# Side-chain changes in a minibinder against a flavin reductase like domain

The target was a flavin reductase like domain-containing protein from Alphaproteobacteria.

Target sequence: MAAALAHPVPPSPPMAPKPDLFRQGMRRLAGACTIITSVAPGQGREGWAGLTATAVASVTAEPARLLVCINRSTWAHNIISQSRILGVNILGGDALPLAKRFAGGVPPEEKFGEGNWLTATSGAPLLGSALASFDCLVSESIEASTHDIFICDVLGVLLREPGGDPLIYFDGAFLPERPIP

Starting minibinder: MEEYRLQAYVPNSTELVEFEVTFYRPGDEDGKGEGSGPWQWRVNDESVLKNALVRRIIANLAELVA

Structure prediction before any mutation:
């Protein structure tokens, strides 16, 4: 008896968060801007890659470990996956132009044309003018749908003193503090 | 005066180097005066200078402050 198939379909159940609403909610979470950097295996400056990101968290201090979440579709993700090294560069408010540059403002080969980049233990580019930079080895990779979570051992720290006001991303916009005196 | 604190493992080694480097101009060696002239630098532990990694990092930072 097929009469039940003519029955009107009830409205969809109460909505789970759609991707756009989820993103709007996440915009309320202020984030410290960073540039995540890496280098292709066996290469120098010609193999550098990087992207602006806020998805960074401390994991433990003893031993020093942190994590970053990186979209699998990015060039930087491709490079990090191969090299298993990365730098985390915490940005000051004076680095807004650099943050925009690494957020997609220029072609990949031009990204490192600005900024004072150095290397230490791993070879990942570290920003000398950052508030702090972490030189890291990837110890674990966890696939989380569109992103990977890279859990990293910290090999080194470069800390600028005095630091300065952080560069913050909030509600889709950068919130630089007043210039450092 | 600009100051940097660093910890890093020497490449391919278990040796950890830890140091502070201070960049200053003559007359501002302690951060309390006005300095003039070319940037100079000092470390809190001269023995770290045996490491090529340390010397390279200091050279790169010197270019930044100049």
């Amino acid at each position: 008896m097929a009469a039940a198939l003519a029955h009107p379909v009830p409205p969809s159940p109460p909505m789970a968060p759609k991707p756009d609403l989820f993103r709007q909610g996440m915009r309320r979470l202020a984030g410290a801007c960073t540039i995540i950097t890496s280098v292709a295996p066996g290469q120098g400056r010609e193999g550098w890659a990087g992207l602006t990101a806020t998805a960074v968290a401390s994991v433990t201090a003893e031993p020093a470990r942190l994590l970053v979440c990186i979209n699998r579709s990015t060039w930087a993700h491709n490079i990090i996956s191969q090299s298993r090294i990365l730098g985390v560069n915490i940005l000051g408010g004076d680095a807004l132009p650099l943050a925009k540059r690494f957020a997609g403002g220029v072609p990949p080969e031009e990204k490192f044309g600005e900024g004072n980049w150095l290397t230490a233990t791993s070879g990942a580019p570290l920003l000398g003018s950052a508030l702090a930079s972490f030189d890291c080895l990837v110890s674990e990779s966890i696939e989380a749908s569109t992103h990977d979570i890279f859990i990293c051992d910290v090999l080194g720290v470069l800390l600028r003193e005095p630091g300065g006001d952080p560069l913050i991303y909030f509600d889709g916009a950068f919130l630089p503090e007043r210039p450092i005196p | 005066m600009e100051e940097y604190r660093l910890q890093a493992y020497v490449p391919n080694s278990t040796e950890l180097v830890e140091f502070e480097v201070t960049f200053y101009r003559p007359g501002d060696e302690d951060g309390k005066g006005e300095g003039s002239g070319p940037w100079q630098w000092r470390v809190n532990d001269e023995s770290v200078l045996k490491n090529a990694l340390v010397r390279r990092i200091i050279a790169n930072l010197a270019e930044l402050v100049a």

All structures and binding outcomes described here were predicted by computation, and none was measured.

## 1. E3→H and Y4→L

In the binder's first strand, E3 formed a backbone hydrogen bond with target E161 and lay against it despite their like charges. Binder Y4 rested on target L158 and R160. With E3→H and Y4→L, the binder was expected to bind less tightly than its parent, the starting design. No reliable bound structure emerged to explain the loss, and neither change could be blamed alone. Both were dropped.

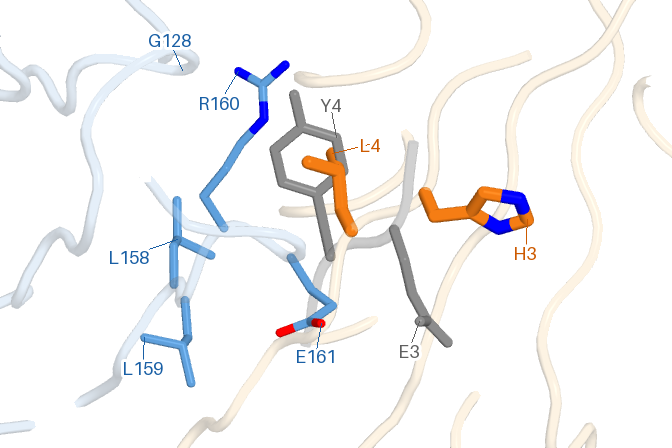
E3→H and Y4→L near target L158, R160 and E161, with old side chains in gray, new ones in orange and target residues in blue. Here and below, any dashes link polar atoms that lie close in one sampled model; the text follows the consensus of the predictions, so the two can differ.

## 2. R56→L

R56, in the binder's second helix, hydrogen-bonded to target T119, including its backbone. Against the target, the R56→L candidate was predicted to perform far worse than the parent, and was set aside. Its placement was uncertain, but a leucine side chain cannot donate hydrogen bonds, so the change probably removed a polar anchor on this target loop.

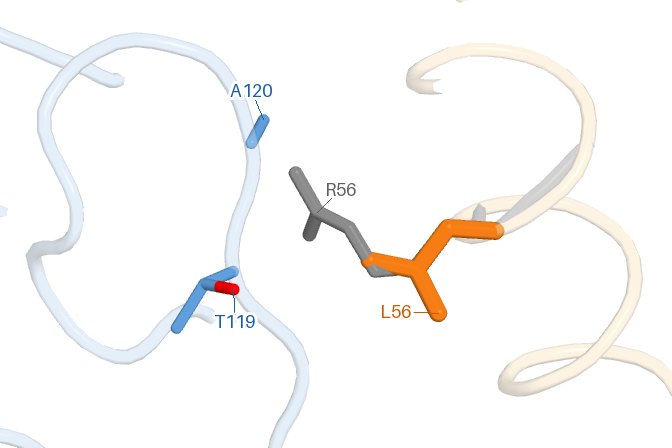
R56→L laid onto the parent's pose, beside target T119 and A120.

## 3. L53→F

Binder L53, a turn earlier in the same helix, sat against target A120. In the model, the L53→F candidate seemed to bind more strongly than the parent, and it became the new parent. F53 kept the contact with A120, and its broad ring may have covered that small nonpolar residue more fully. Elsewhere, the like charges of binder E3 and target E161 no longer lay close.

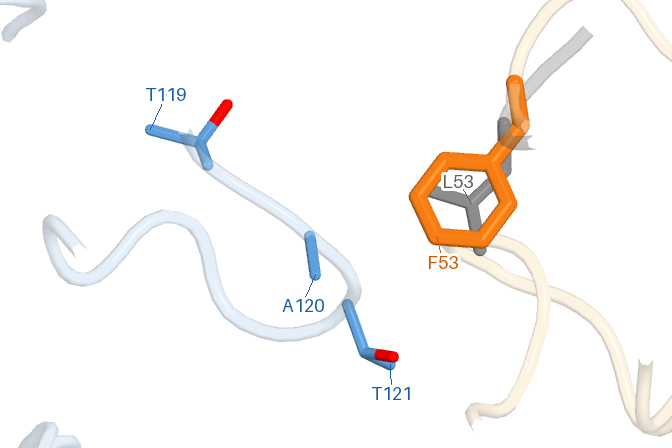
L53→F beside target T119, A120 and T121.

## 4. L6→I

In the binder's first strand, L6 leaned on target L158. With L6→I, the binder was expected to bind about as tightly as the parent, which was retained. I6 still met L158, suggesting that either aliphatic isomer could serve. Binder Y4 gained a hydrogen bond to the target's G128 backbone, and binder F53 reached target T121. Possibly offsetting this, binder Y4 and L61 left target L158, and binder I57 left target A120.

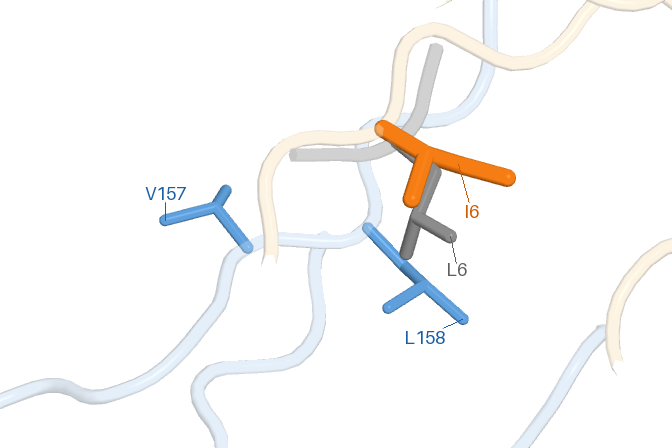
L6→I next to target V157 and L158.

## 5. L6→E

This change put glutamate in place of binder L6, a nonpolar partner of target L158. The L6→E candidate performed far worse than the parent in the prediction, and was discarded. The complex could not be modelled with confidence. A likely reason was the cost of stripping water from a carboxylate to set it against a leucine, which offers no compensating charge or hydrogen bond.

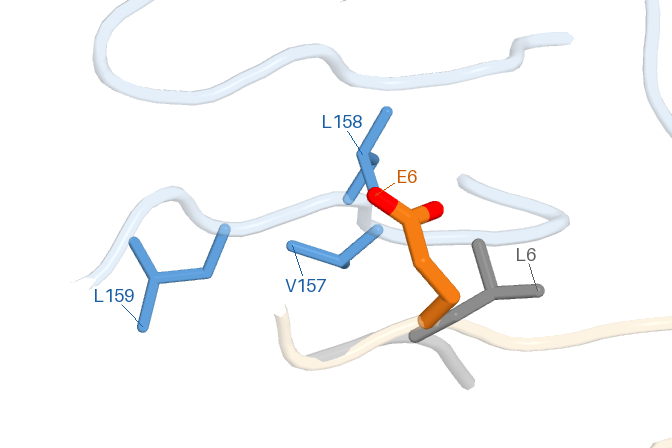
L6→E superimposed on the parent's pose, with target V157, L158 and L159.

## 6. R56→E

Glutamate replaced binder R56, the hydrogen-bond partner of target T119. The R56→E candidate appeared, by computation, to bind far less strongly than the parent, and was not kept. It gave no dependable structure. Glutamate is polar but, like leucine, cannot donate to a backbone carbonyl, so the two results together suggested a need for a side-chain donor.

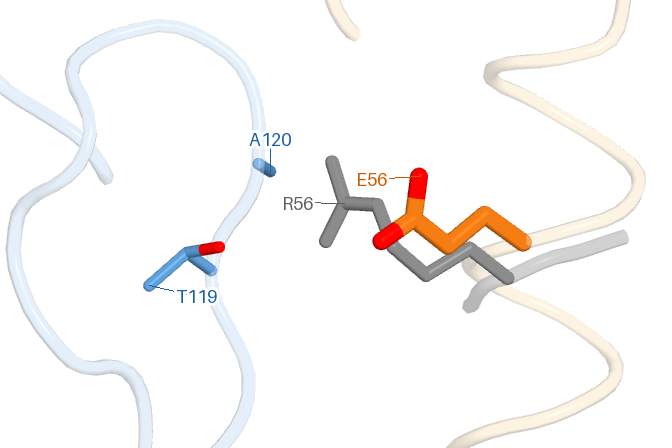
R56→E near target T119 and A120.

## 7. R5→E

Binder R5 paired its backbone with target L159, lay against L159 and E161, and formed a salt bridge with E161. With R5→E, the binder was expected to bind far less tightly, so the parent stood. The new contacts could not be established. Reversing the charge presumably turned attraction to E161 into repulsion, directly beside the paired strands.

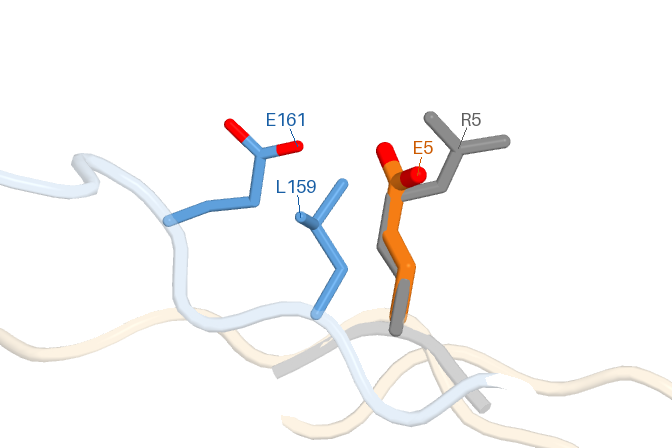
R5→E laid onto the parent's pose, beside target L159 and E161.

## 8. E3→N and P11→I

Binder E3 touched target E161 and shared a backbone hydrogen bond with it, while P11, in the loop after the binder's first strand, only grazed target A120 and T121. The candidate with E3→N and P11→I was predicted to perform far worse than the parent, and was dropped. No trustworthy binding arrangement was found. Losing proline may have loosened the loop, but the effects of the two changes could not be separated.

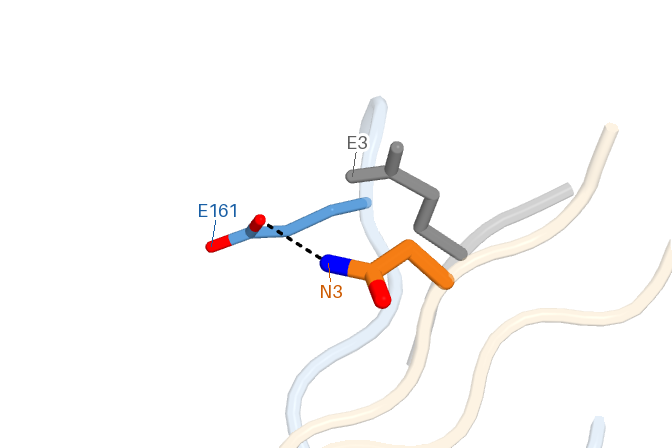
E3→N beside target E161.

## 9. L61→V

From the binder's second helix, L61 spanned target L118 and L158. As modelled, the L61→V candidate seemed to bind far less strongly than the parent, so leucine stayed. The candidate's position on the target was unresolved. Valine is shorter and less favorable in a helix, so it may have fallen short of the nonpolar patch, weakened the helix, or both.

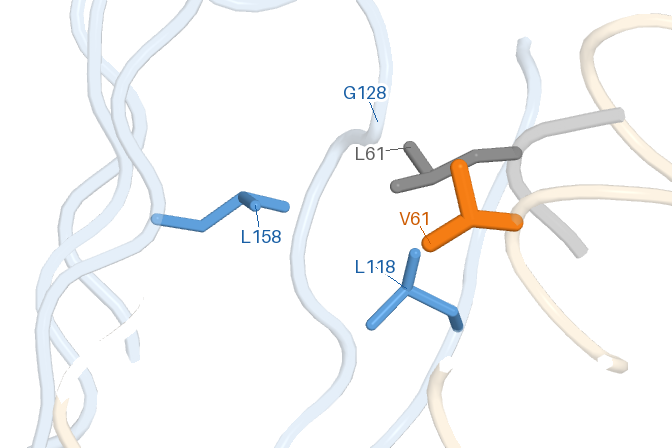
L61→V with target L118, G128 and L158.

## 10. E2→V

Near the start of the binder's first strand, E2 made only marginal contact with target R160 and E161. With E2→V, the binder was expected to bind more tightly, and the change was carried forward alongside F53. V2 settled against R160, binder Y4 gained a hydrogen bond to the target's G128 backbone, and binder E3 stopped packing against E161. The benefit may have come from valine's preference for strands, its contact with R160, or the removal of a negative charge near E161.

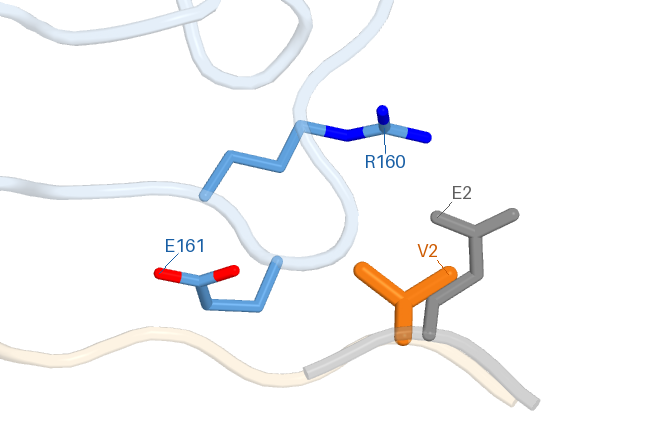
E2→V beside target R160 and E161.

## 11. Y4→Q and R56→Q

In the parent, Y4 hydrogen-bonded to the backbone of target G128 and rested on L158 and R160. Binder R56 bonded to target T119 and to the backbone at T119 and A120. The candidate with Y4→Q and R56→Q was computed to perform far worse than the parent, and was rejected. Its contacts were too uncertain to interpret. Glutamine can donate hydrogen bonds but lacks tyrosine's ring and arginine's reach and charge, and either loss could have mattered.

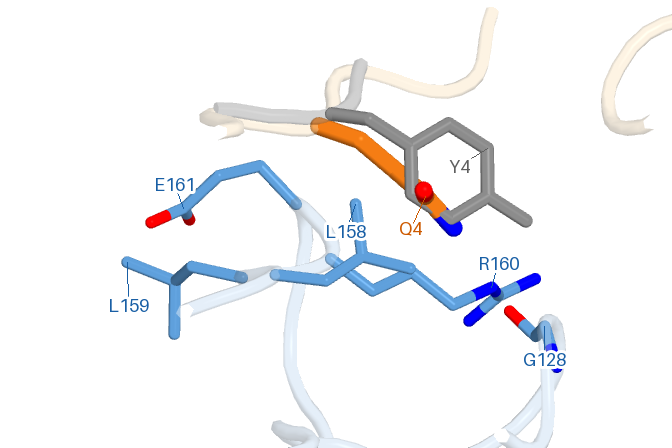
Y4→Q superimposed on the parent's pose, near target G128, L158 and R160.

## 12. E3→K and A8→L

Binder E3 now held target E161 only through the backbone, and binder A8, farther along the strand, just brushed target T121, L155 and G156. In the prediction, the candidate with E3→K and A8→L seemed to bind more strongly than the parent, and replaced it.

K3 kept the backbone bond, lay against E161 and formed a salt bridge with it, while L8 reached target A120 and G156. Binder R5 regained its packing and salt bridge with E161, both absent in the parent, and binder Y4 lost contact with target L158. Complementary charge and fuller nonpolar packing were both plausible contributors, though neither change was tested alone.

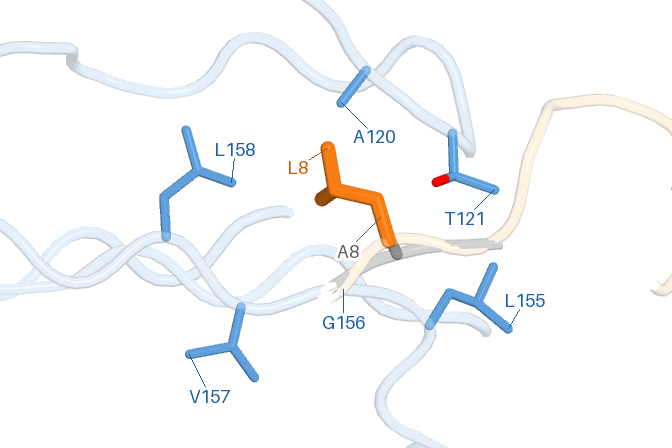
A8→L among target A120, T121, L155 and G156.

## 13. Y4→V and R56→K

Binder Y4 lay against target G128 and R160 and bonded to the G128 backbone, while binder R56 bonded to target T119. With Y4→V and R56→K, the binder was expected to bind far less tightly, and the parent was kept.

V4 scarcely reached target L158 and L159, and K56 found no lasting partner, suggesting that positive charge alone could not reproduce arginine's hydrogen bonds. Along the strand, binder V2 and R5 lost their packing against target R160 and L159, respectively, and K3 lost its salt bridge. Binder E20 approached the like-charged target E161. New contacts from binder N60 to target N116 and from binder L61 to target G128 apparently did not compensate. Each change's share of the loss remained unknown.

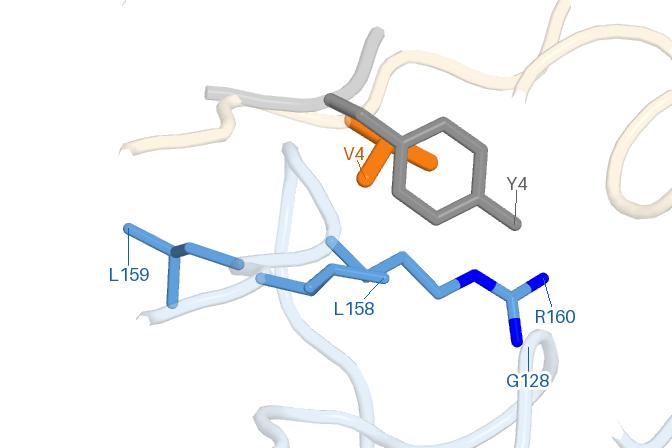
Y4→V near target G128, L158, L159 and R160.

## 14. E63→H

E63, in the binder's second helix, had no persistent contact with the target. The E63→H candidate was predicted to perform on par with the parent, and was not adopted. H63 did not engage the target either, which probably explained the position's tolerance.

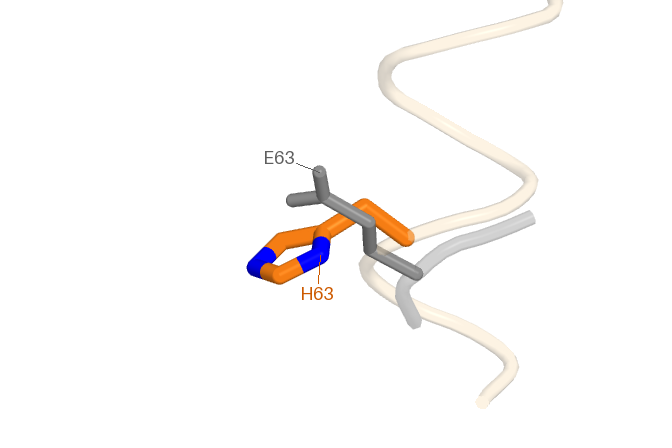
E63→H, with no target residue close enough to be drawn.

## 15. L64→E

Near the end of that helix, binder L64 rested on target N116, G128 and S129. As modelled, the L64→E candidate seemed to bind about as strongly as the parent, which was retained. E64 preserved those contacts and added a hydrogen bond to N116, while binder L8 picked up target L158. These polar loops apparently accommodated a charge, although the new bond may only have repaid the cost of displacing water.

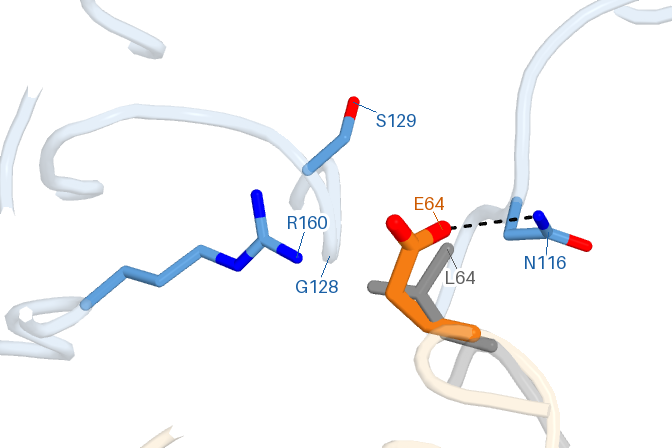
L64→E beside target N116, G128 and S129.

## What the target favored

The best design came from candidate 12 and carried E2→V, E3→K, A8→L and L53→F. It was predicted to perform far better than the starting design, and its interface was modelled with confidence.

Final sequence: MVKYRLQLYVPNSTELVEFEVTFYRPGDEDGKGEGSGPWQWRVNDESVLKNAFVRRIIANLAELVA

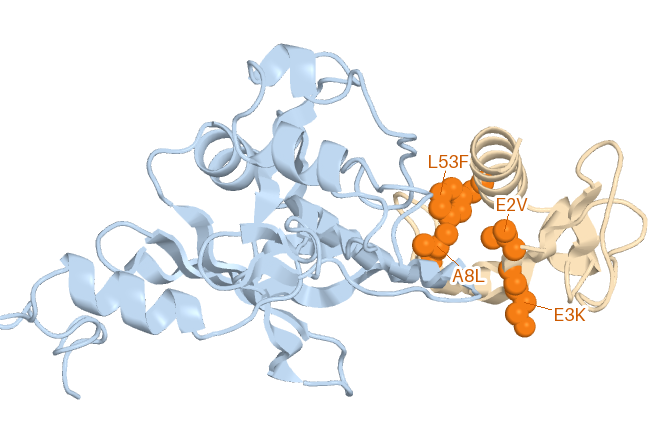
The whole final complex, with the target in pale blue, the binder in pale orange and side chains that differ from the start as orange spheres.

The predictions favored a binder strand paired with the target's strand, with backbone hydrogen bonds from binder positions 3, 5, 7 and 9 to target E161, L159, V157 and L155, respectively. Near target E161, they preferred arginine at binder position 5 and valine at 2 over glutamate. Lysine at 3 and leucine at 8 helped when introduced together. Position 6 suited leucine or isoleucine against target L158. Tyrosine appeared worth keeping at 4, although it was only ever replaced alongside another change.

On the binder's helix, the predictions favored phenylalanine at 53 over target A120, arginine at 56 to bond with target T119, and leucine at 61 against target L118, which binder I57 and N60 also covered. Position 63 tolerated histidine and position 64 glutamate, without gain. The clearest things to avoid were a negative charge at 5, 6 or 56, a purely nonpolar side chain at 56, and shortening L61 to valine.